Target, NADPH-dependent 7-cyano-7-deazaguanine reductase from Wolinella succinogenes: MRYGEMEVKNFNPEEIEVWPNRNDRHYTIKITLPEFSCLCPRSGYPDYATVYIEYVPSSLVVELKAIKLYINSFRDRHVSHEDSANEIYDLLYKKLSPKELYLKMDFNPRGNVHTIIEIDSKKN

Starting minibinder: GGEEERRRRYEYMERLLEDAYRYLYLALRDLRYLQEEIESGEFPEEEYDYYYGLAKRVKRDIWRARQRLDRFIEEIRRQ

Predicted complex (target, then binder):
Amino acid sequence: MRYGEMEVKNFNPEEIEVWPNRNDRHYTIKITLPEFSCLCPRSGYPDYATVYIEYVPSSLVVELKAIKLYINSFRDRHVSHEDSANEIYDLLYKKLSPKELYLKMDFNPRGNVHTIIEIDSKKN
Amino acid sequence: GGEEERRRRYEYMERLLEDAYRYLYLALRDLRYLQEEIESGEFPEEEYDYYYGLAKRVKRDIWRARQRLDRFIEEIRRQ
């Protein structure tokens, strides 16, 4: 049995579990996922980042194990910093239909270059 | 009661194994990358800071996996 391996390798992002938001007030959910990893599309080198997600829910909130599995599913993906950030943002926006969504990905530096990608629904 | 505590204990042990597996997976992936870089014959000195950091992360992940297994072993032996 291969707990975790099958869940990550076979994770379908369209199946991210969401729950009803049972609260009527305005509030912000902030999630930090410190171990995002992917592979550089040109050289294949491992990249690491911290993912910060902040959203104001409408009717739905995301299940935390599901978001963790989704983020971990990138570990063998060959994808740019910019494309991974936009892919994650688009999926979360689609699944949650939030009033507001903010995503920040803070990639570990390489060669004295430090990349931070921010996407904010209030600016789109 | 006892069923709820047993369920929480089971979930904790499962999480320990999932974390250990994840750390070892990343450690092996990163070790393989370092191995491929050396075998390519292009292990460039200008990337040594990156290679150093990656190797340190591999060591950390192995240590973290070991810690999770230690806790798992302790939990199995708890009455």

All structures and binding effects here are predicted from computer-generated interfaces, not measured.

## Variant 1: R22D

Up, down or flat: how is R22D predicted to affect binding?

Prediction: Down. The replacement reverses a charge on the binder's first helix. Neither design has a reliable placement on the target, so contacts cannot explain the drop. The starting design remains the parent, the best design so far.

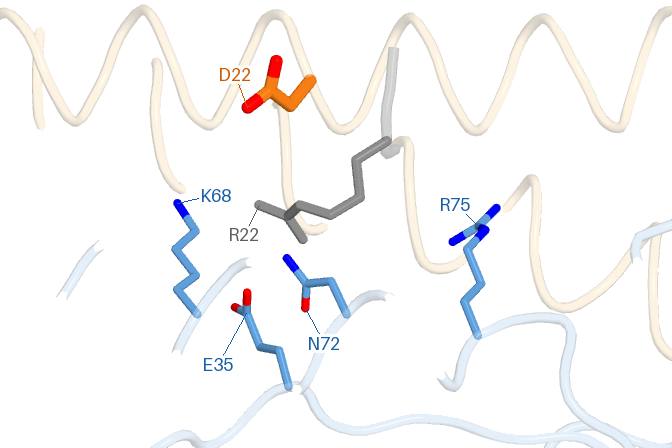
R22D near target E35, K68, N72 and R75, with the old side chain gray, the new one orange and target residues blue. The close-ups each come from a single predicted structure, whose polar contacts are dashed; the discussion ignores those that don't recur across predictions.

## Variant 2: D30N

What is the computed verdict on D30N: tighter, looser or the same binding?

Prediction: Looser. Asparagine keeps roughly the shape of this first-helix aspartate but removes its charge. The binder's placement is still uncertain, leaving the cause open.

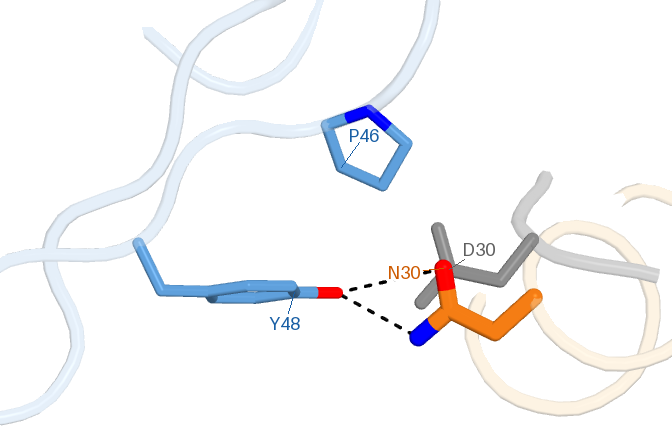
D30N with target P46 and Y48.

## Variant 3: Y33R

Is the Y33R variant predicted to be the better binder?

Prediction: No, worse. An aromatic ring on the first helix gives way to a flexible, positive side chain. There is no dependable complex to interpret, and the parent stays.

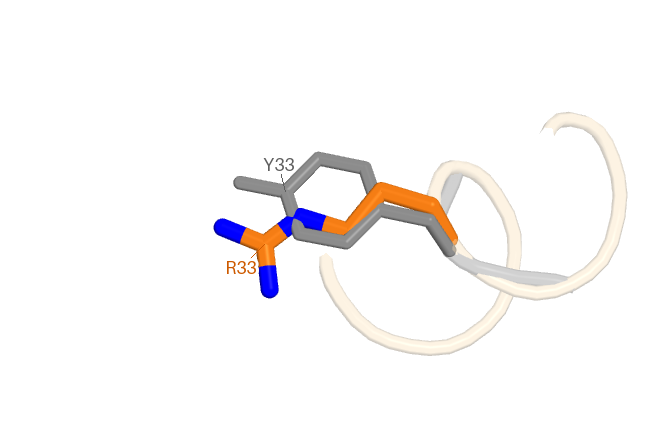
Y33R, with the old binder overlaid on the new pose.

## Variant 4: R22Y

How does R22Y compare with the parent in modelled affinity?

Prediction: It outperforms the parent and takes its place. The binder now adopts a credible pose, with its Y22 hydrogen bonding to the backbone of target E35 and resting against target N72 and R75. Relief of repulsion from R75 seems an incomplete explanation, since R22D also removes the positive charge; the ring's packing probably matters in this setting.

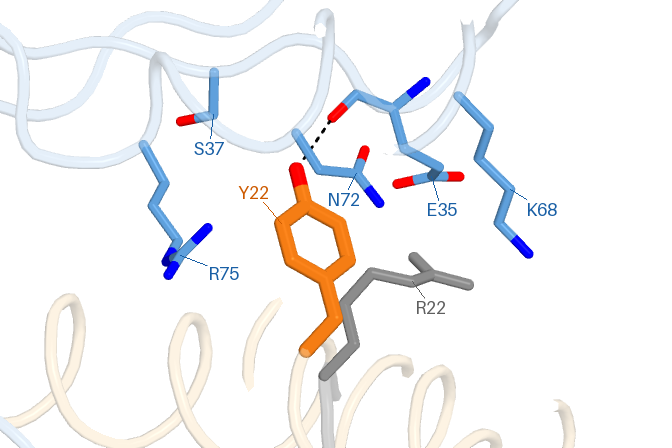
R22Y among target E35, N72 and R75.

## Variant 5: Y33I

Would Y33I be expected to mature affinity?

Prediction: No, it erodes affinity severely. In the parent, binder Y33 lies against target Y45 and P46, whereas with isoleucine the binder has no well-defined position. A flat ring probably suits those two cyclic side chains better than a short, branched one does.

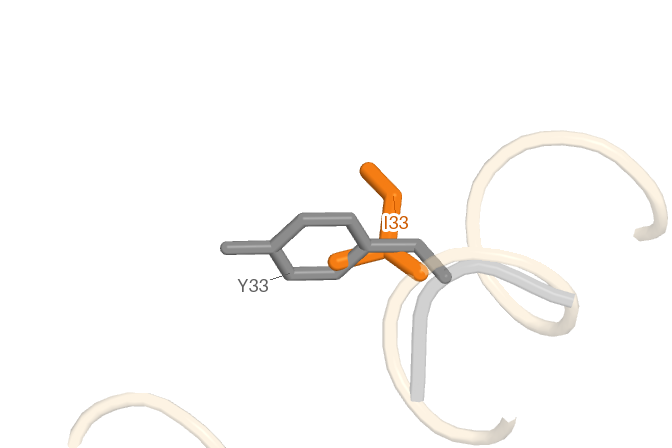
Y33I, with the old binder superimposed on the new pose.

## Variant 6: R29V

Where does R29V stand relative to the parent in predicted binding?

Prediction: Far behind. Binder R29, on the first helix, hydrogen bonds to target S37, Y48 and the backbone of R75, while leaning on target L39 and P46. Valine has neither the reach nor the side-chain hydrogen bond donors for this, which may be why no convincing pose remains.

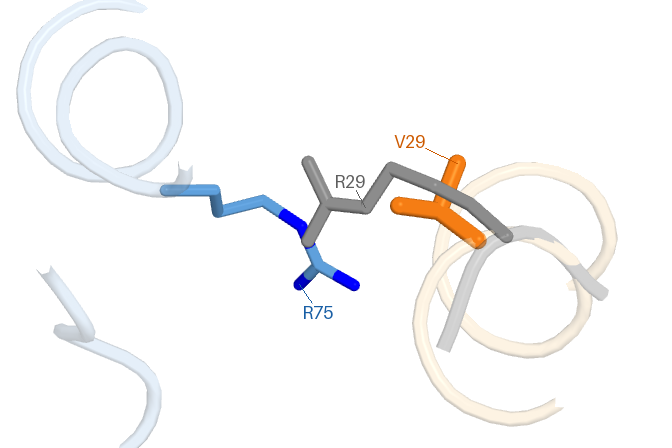
R29V and target R75, with the old binder overlaid on the new pose.

## Variant 7: Y23N, L26Q, Y50M

Does computed binding go up, go down or stay flat with Y23N, L26Q and Y50M?

Prediction: About flat, though the binder sits differently. On its first helix, N23 gives up the tyrosine's packing against target E35. Binder L26 only grazes target S37, Y48 and R75, whereas Q26 both hydrogen bonds to R75 and packs against it. On the second helix, M50 trades a hydrogen bond to the backbone of target P46 for contact with target G44. Gains and losses may cancel, and the parent is kept.

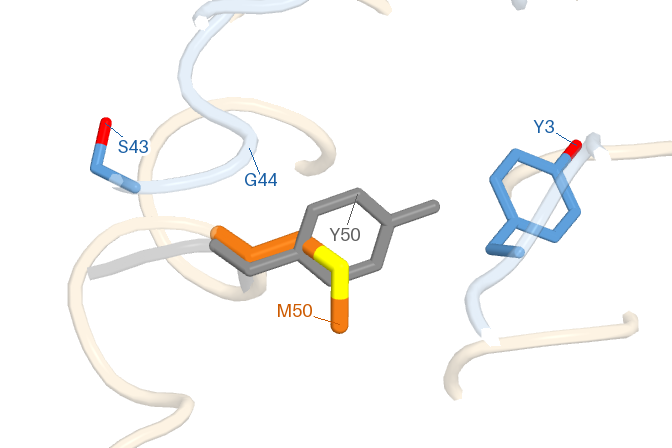
Y50M near target Y3, S43 and G44, with the old binder overlaid on the new pose.

## Variant 8: Y22E

Tighter, looser or the same: what is the modelled verdict on Y22E?

Prediction: Probably looser. Binder E22 forms a salt bridge with target R75 in place of the tyrosine's packing and its hydrogen bond to the target E35 backbone. Elsewhere, binder E14 reaches target Y3, but binder R15 comes near the equally positive target K68, and binder L54 leaves target P46. These costs may outweigh the new charge pair.

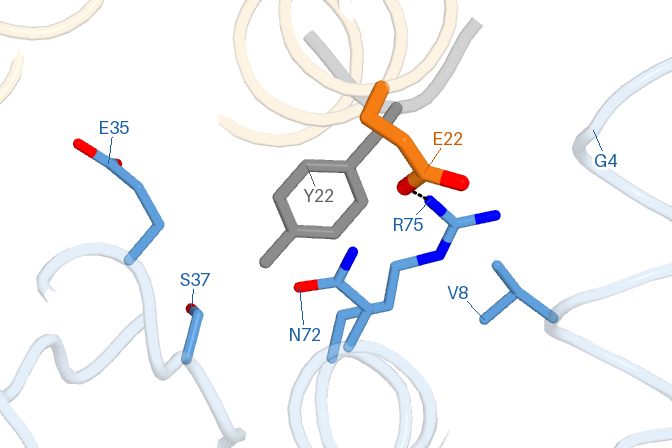
Y22E with target E35, N72 and R75.

## Variant 9: E14Y

Is E14Y predicted to bind better than the parent?

Prediction: No, comparably. Binder E14, on the first helix, merely brushes target K65. Tyrosine packs against target Y3 and E7 and hydrogen bonds to the latter, but binder E18 also ends up near that negative E7. The repulsion may offset the gains, and the replacement is not carried forward.

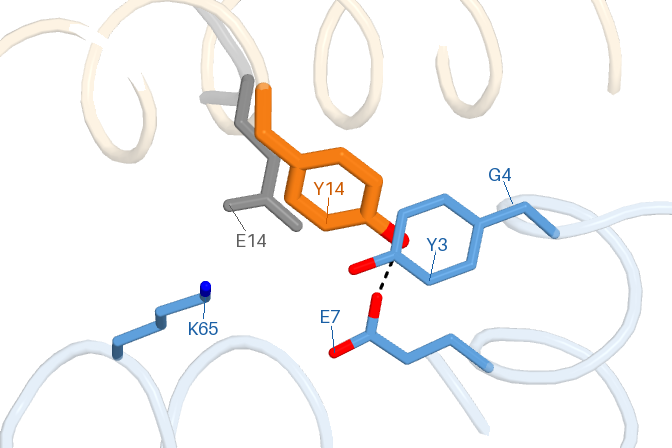
E14Y beside target Y3, E7 and K65.

## Variant 10: R15D, Y22D, Y33F

How does the variant with R15D, Y22D and Y33F compare with the parent in expected affinity?

Prediction: It far outperforms the parent, and all three first-helix replacements are kept. Binder R15 has no lasting target contact, while D15 forms a salt bridge with target K65. Binder D22 gives up the bond to the target E35 backbone, but forms a salt bridge with target R75 and hydrogen bonds to target Y3 and N72. Binder F33 preserves the ring's packing against target Y45 and P46.

Acidic side chains plausibly complement this positive, helical stretch of the target. Yet aspartate at binder position 22 does worse in the starting design, so its value seems to depend on the surrounding sequence. No single replacement can take the credit.

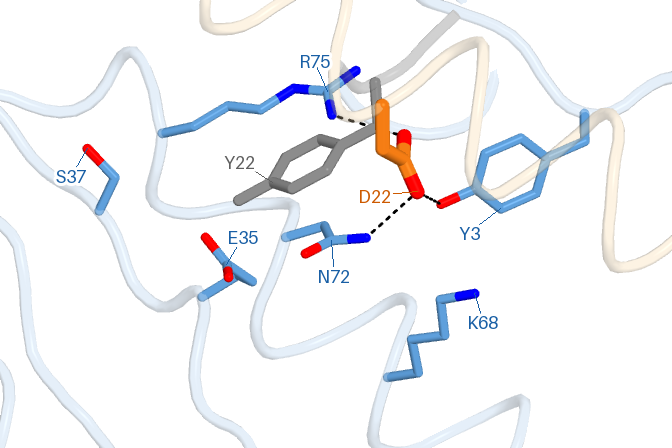
Y22D among target Y3, K68, N72 and R75.

## Variant 11: D30Y

Would D30Y count as an affinity-maturing change in the predictions?

Prediction: No, it erodes affinity sharply. Binder D30 hydrogen bonds to target Y48 and sits against it. Tyrosine instead bonds to target S37 and contacts target P46, while binder R29 loses target S37 and L39, and binder Y25 loses its packing against target D76. The larger ring may disturb the network around R29.

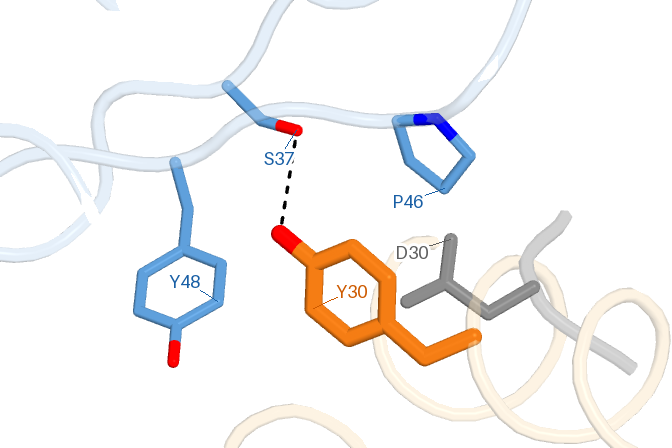
D30Y with target S37, P46 and Y48.

## Variant 12: E18M, Y25K, L54Y

Where do E18M, Y25K and L54Y leave modelled binding relative to the parent?

Prediction: Far behind, with no trustworthy pose. On the parent's first helix, E18 pairs with target K65 and touches target Y3, while Y25 lies against target E5, R75 and D76, hydrogen bonding to the last. On its second helix, L54 only skims target P46 and Y48. Removing an acid, swapping a ring for a positive charge and adding bulk could each contribute.

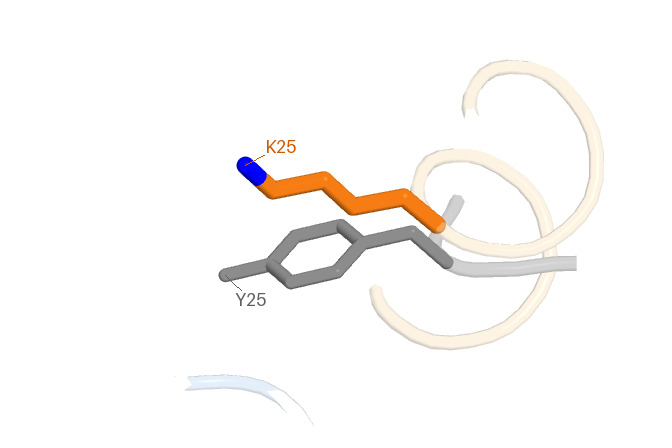
Y25K, with the old binder superimposed on the new pose.

## Variant 13: E37R

Up, down or flat: what does E37R do to predicted binding?

Prediction: Up, and this variant becomes the parent. At this first-helix position, glutamate and arginine both hydrogen bond to target Y45 and pack against it. The contacts therefore do not explain why the charge reversal helps.

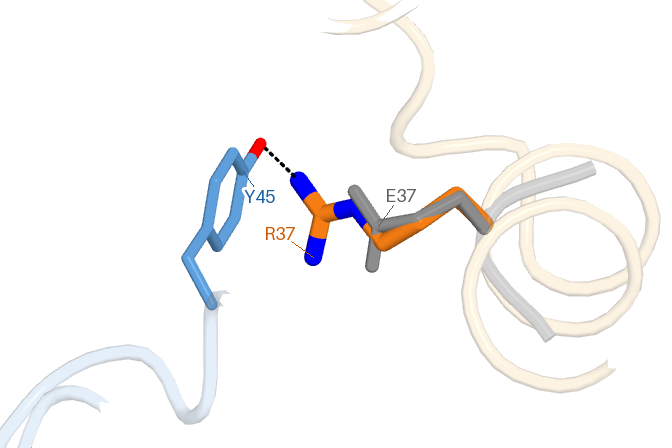
E37R beside target Y45.

## Variant 14: D19E, E47I, R57W

Is binding computed to be tighter, looser or the same with D19E, E47I and R57W?

Prediction: Much looser. On the binder's first helix, E19 keeps the salt bridge with target K68. On the second, I47 loses both the salt bridge with target R110 and packing against target Y45, while W57 stays against target Y48 but cannot pair charges with target E35. Binder R37 also loses target Y45. Exchanging paired charges for hydrophobic groups is a likely cost, although the replacements are not tested separately.

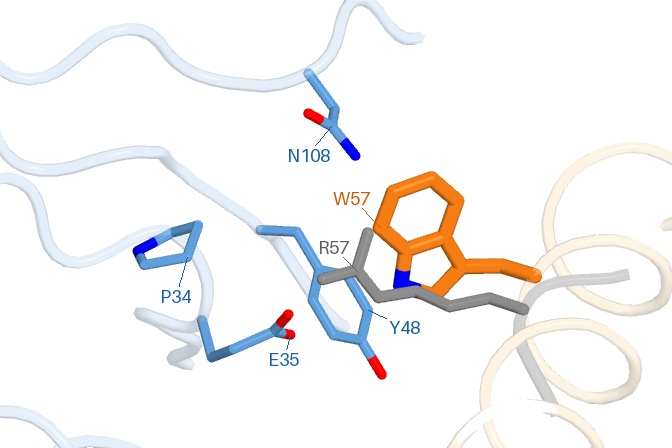
R57W among target P34, E35, Y48 and N108.

## Variant 15: D30Y

With R37 now in the parent, is D30Y predicted to give the better binder?

Prediction: No, far worse again. The tyrosine once more exchanges target Y48 for target S37 and P46, and binder R29 again loses its bond to S37. Binder D22 also loses its bond to target N72. New contacts with target Y3 apparently do not compensate.

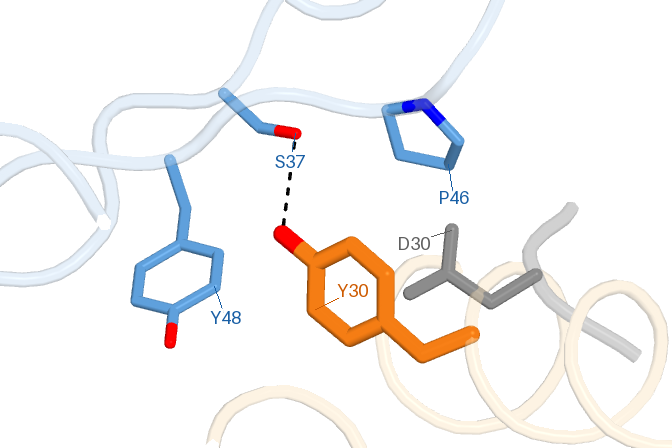
D30Y near target S37, P46 and Y48.

## Variant 16: D15Q, E18Y, Y50I

How does the variant with D15Q, E18Y and Y50I compare with the parent in computed affinity?

Prediction: It falls far short, and its placement becomes uncertain. Binder D15 and E18 both form salt bridges with target K65, which their neutral replacements cannot do. Binder Y50 packs against target Y45 and R110 and hydrogen bonds to the target P46 backbone; isoleucine lacks both its ring and its hydroxyl. Weakening two separate patches at once may account for the drop.

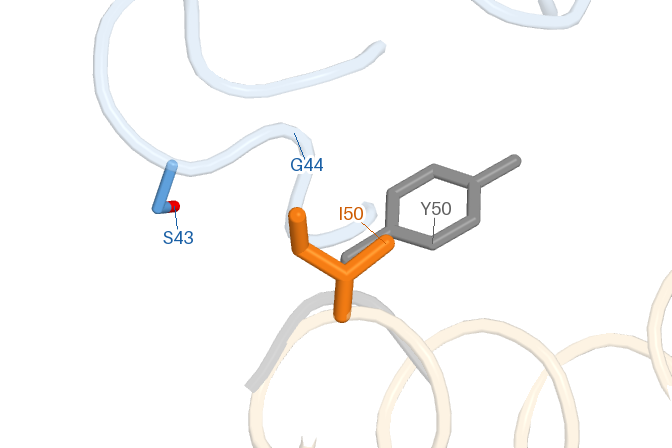
Y50I near target S43 and G44, with the old binder overlaid on the new pose.

## Variant 17: R37F, L54Y, D61Y

Where does the variant with R37F, L54Y and D61Y stand against the parent in expected binding?

Prediction: Far behind. Binder F37 loses the arginine's hold on target Y45. On the second helix, Y54 keeps the leucine's contact with target P46, adding a bond to its backbone and packing against target Y48. Binder Y61 also meets Y48 and removes a negative charge near target E35. However, binder E47 and Y50 no longer pack against Y45, suggesting that the local gains cannot make up for losses around that target ring.

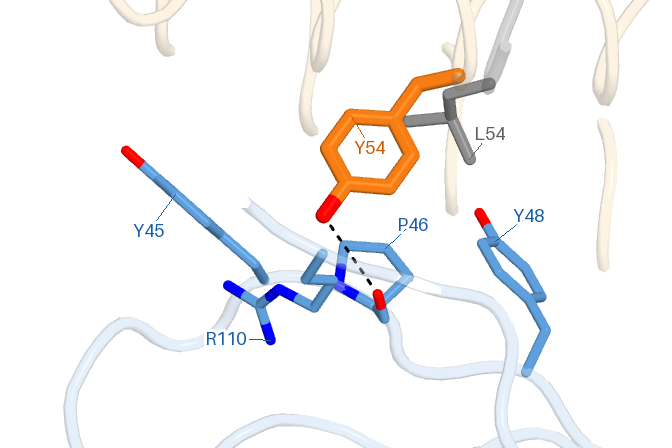
L54Y among target Y45, P46, Y48 and R110.

## What the target favors

The best design overall is variant 13, carrying R15D, R22D, Y33F and E37R relative to the start. It is predicted to bind far better than the starting design, with moderate confidence in the modelled interface.

Final sequence: GGEEERRRRYEYMEDLLEDAYDYLYLALRDLRFLQERIESGEFPEEEYDYYYGLAKRVKRDIWRARQRLDRFIEEIRRQ

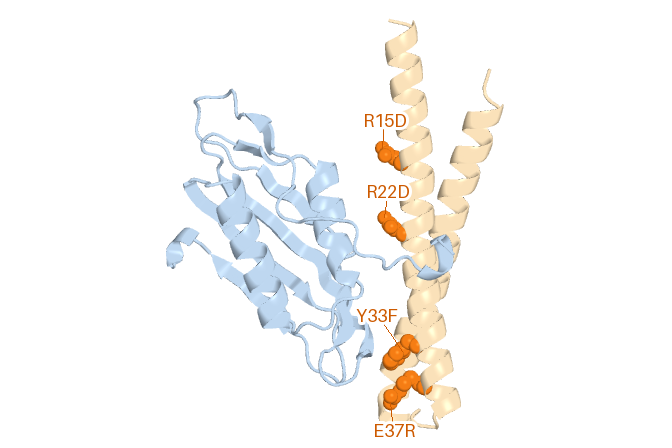
The final complex, with the target pale blue, the binder pale orange and side chains that differ from the start as orange spheres.

The predictions favor acids at binder positions 15, 18, 19 and 22, facing target K65, K68 and R75, though D22 is favored only alongside D15 and F33. Further along the first helix, they favor a long hydrogen bond donor, R29, and a small acid, D30, both engaging target Y48. Binder position 33 suits an aromatic ring against target Y45 and P46, and position 37 suits arginine.

Other positions have support only from modelled contacts and combined replacements. Binder Y25 and Y50 supply both packing and hydrogen bonds, while binder E47 and R57 pair with target R110 and E35, respectively.

The predictions argue against a bulky ring at binder position 30, short branched side chains at 29 or 33, and combinations that strip away salt bridges or loosen the packing around target Y45.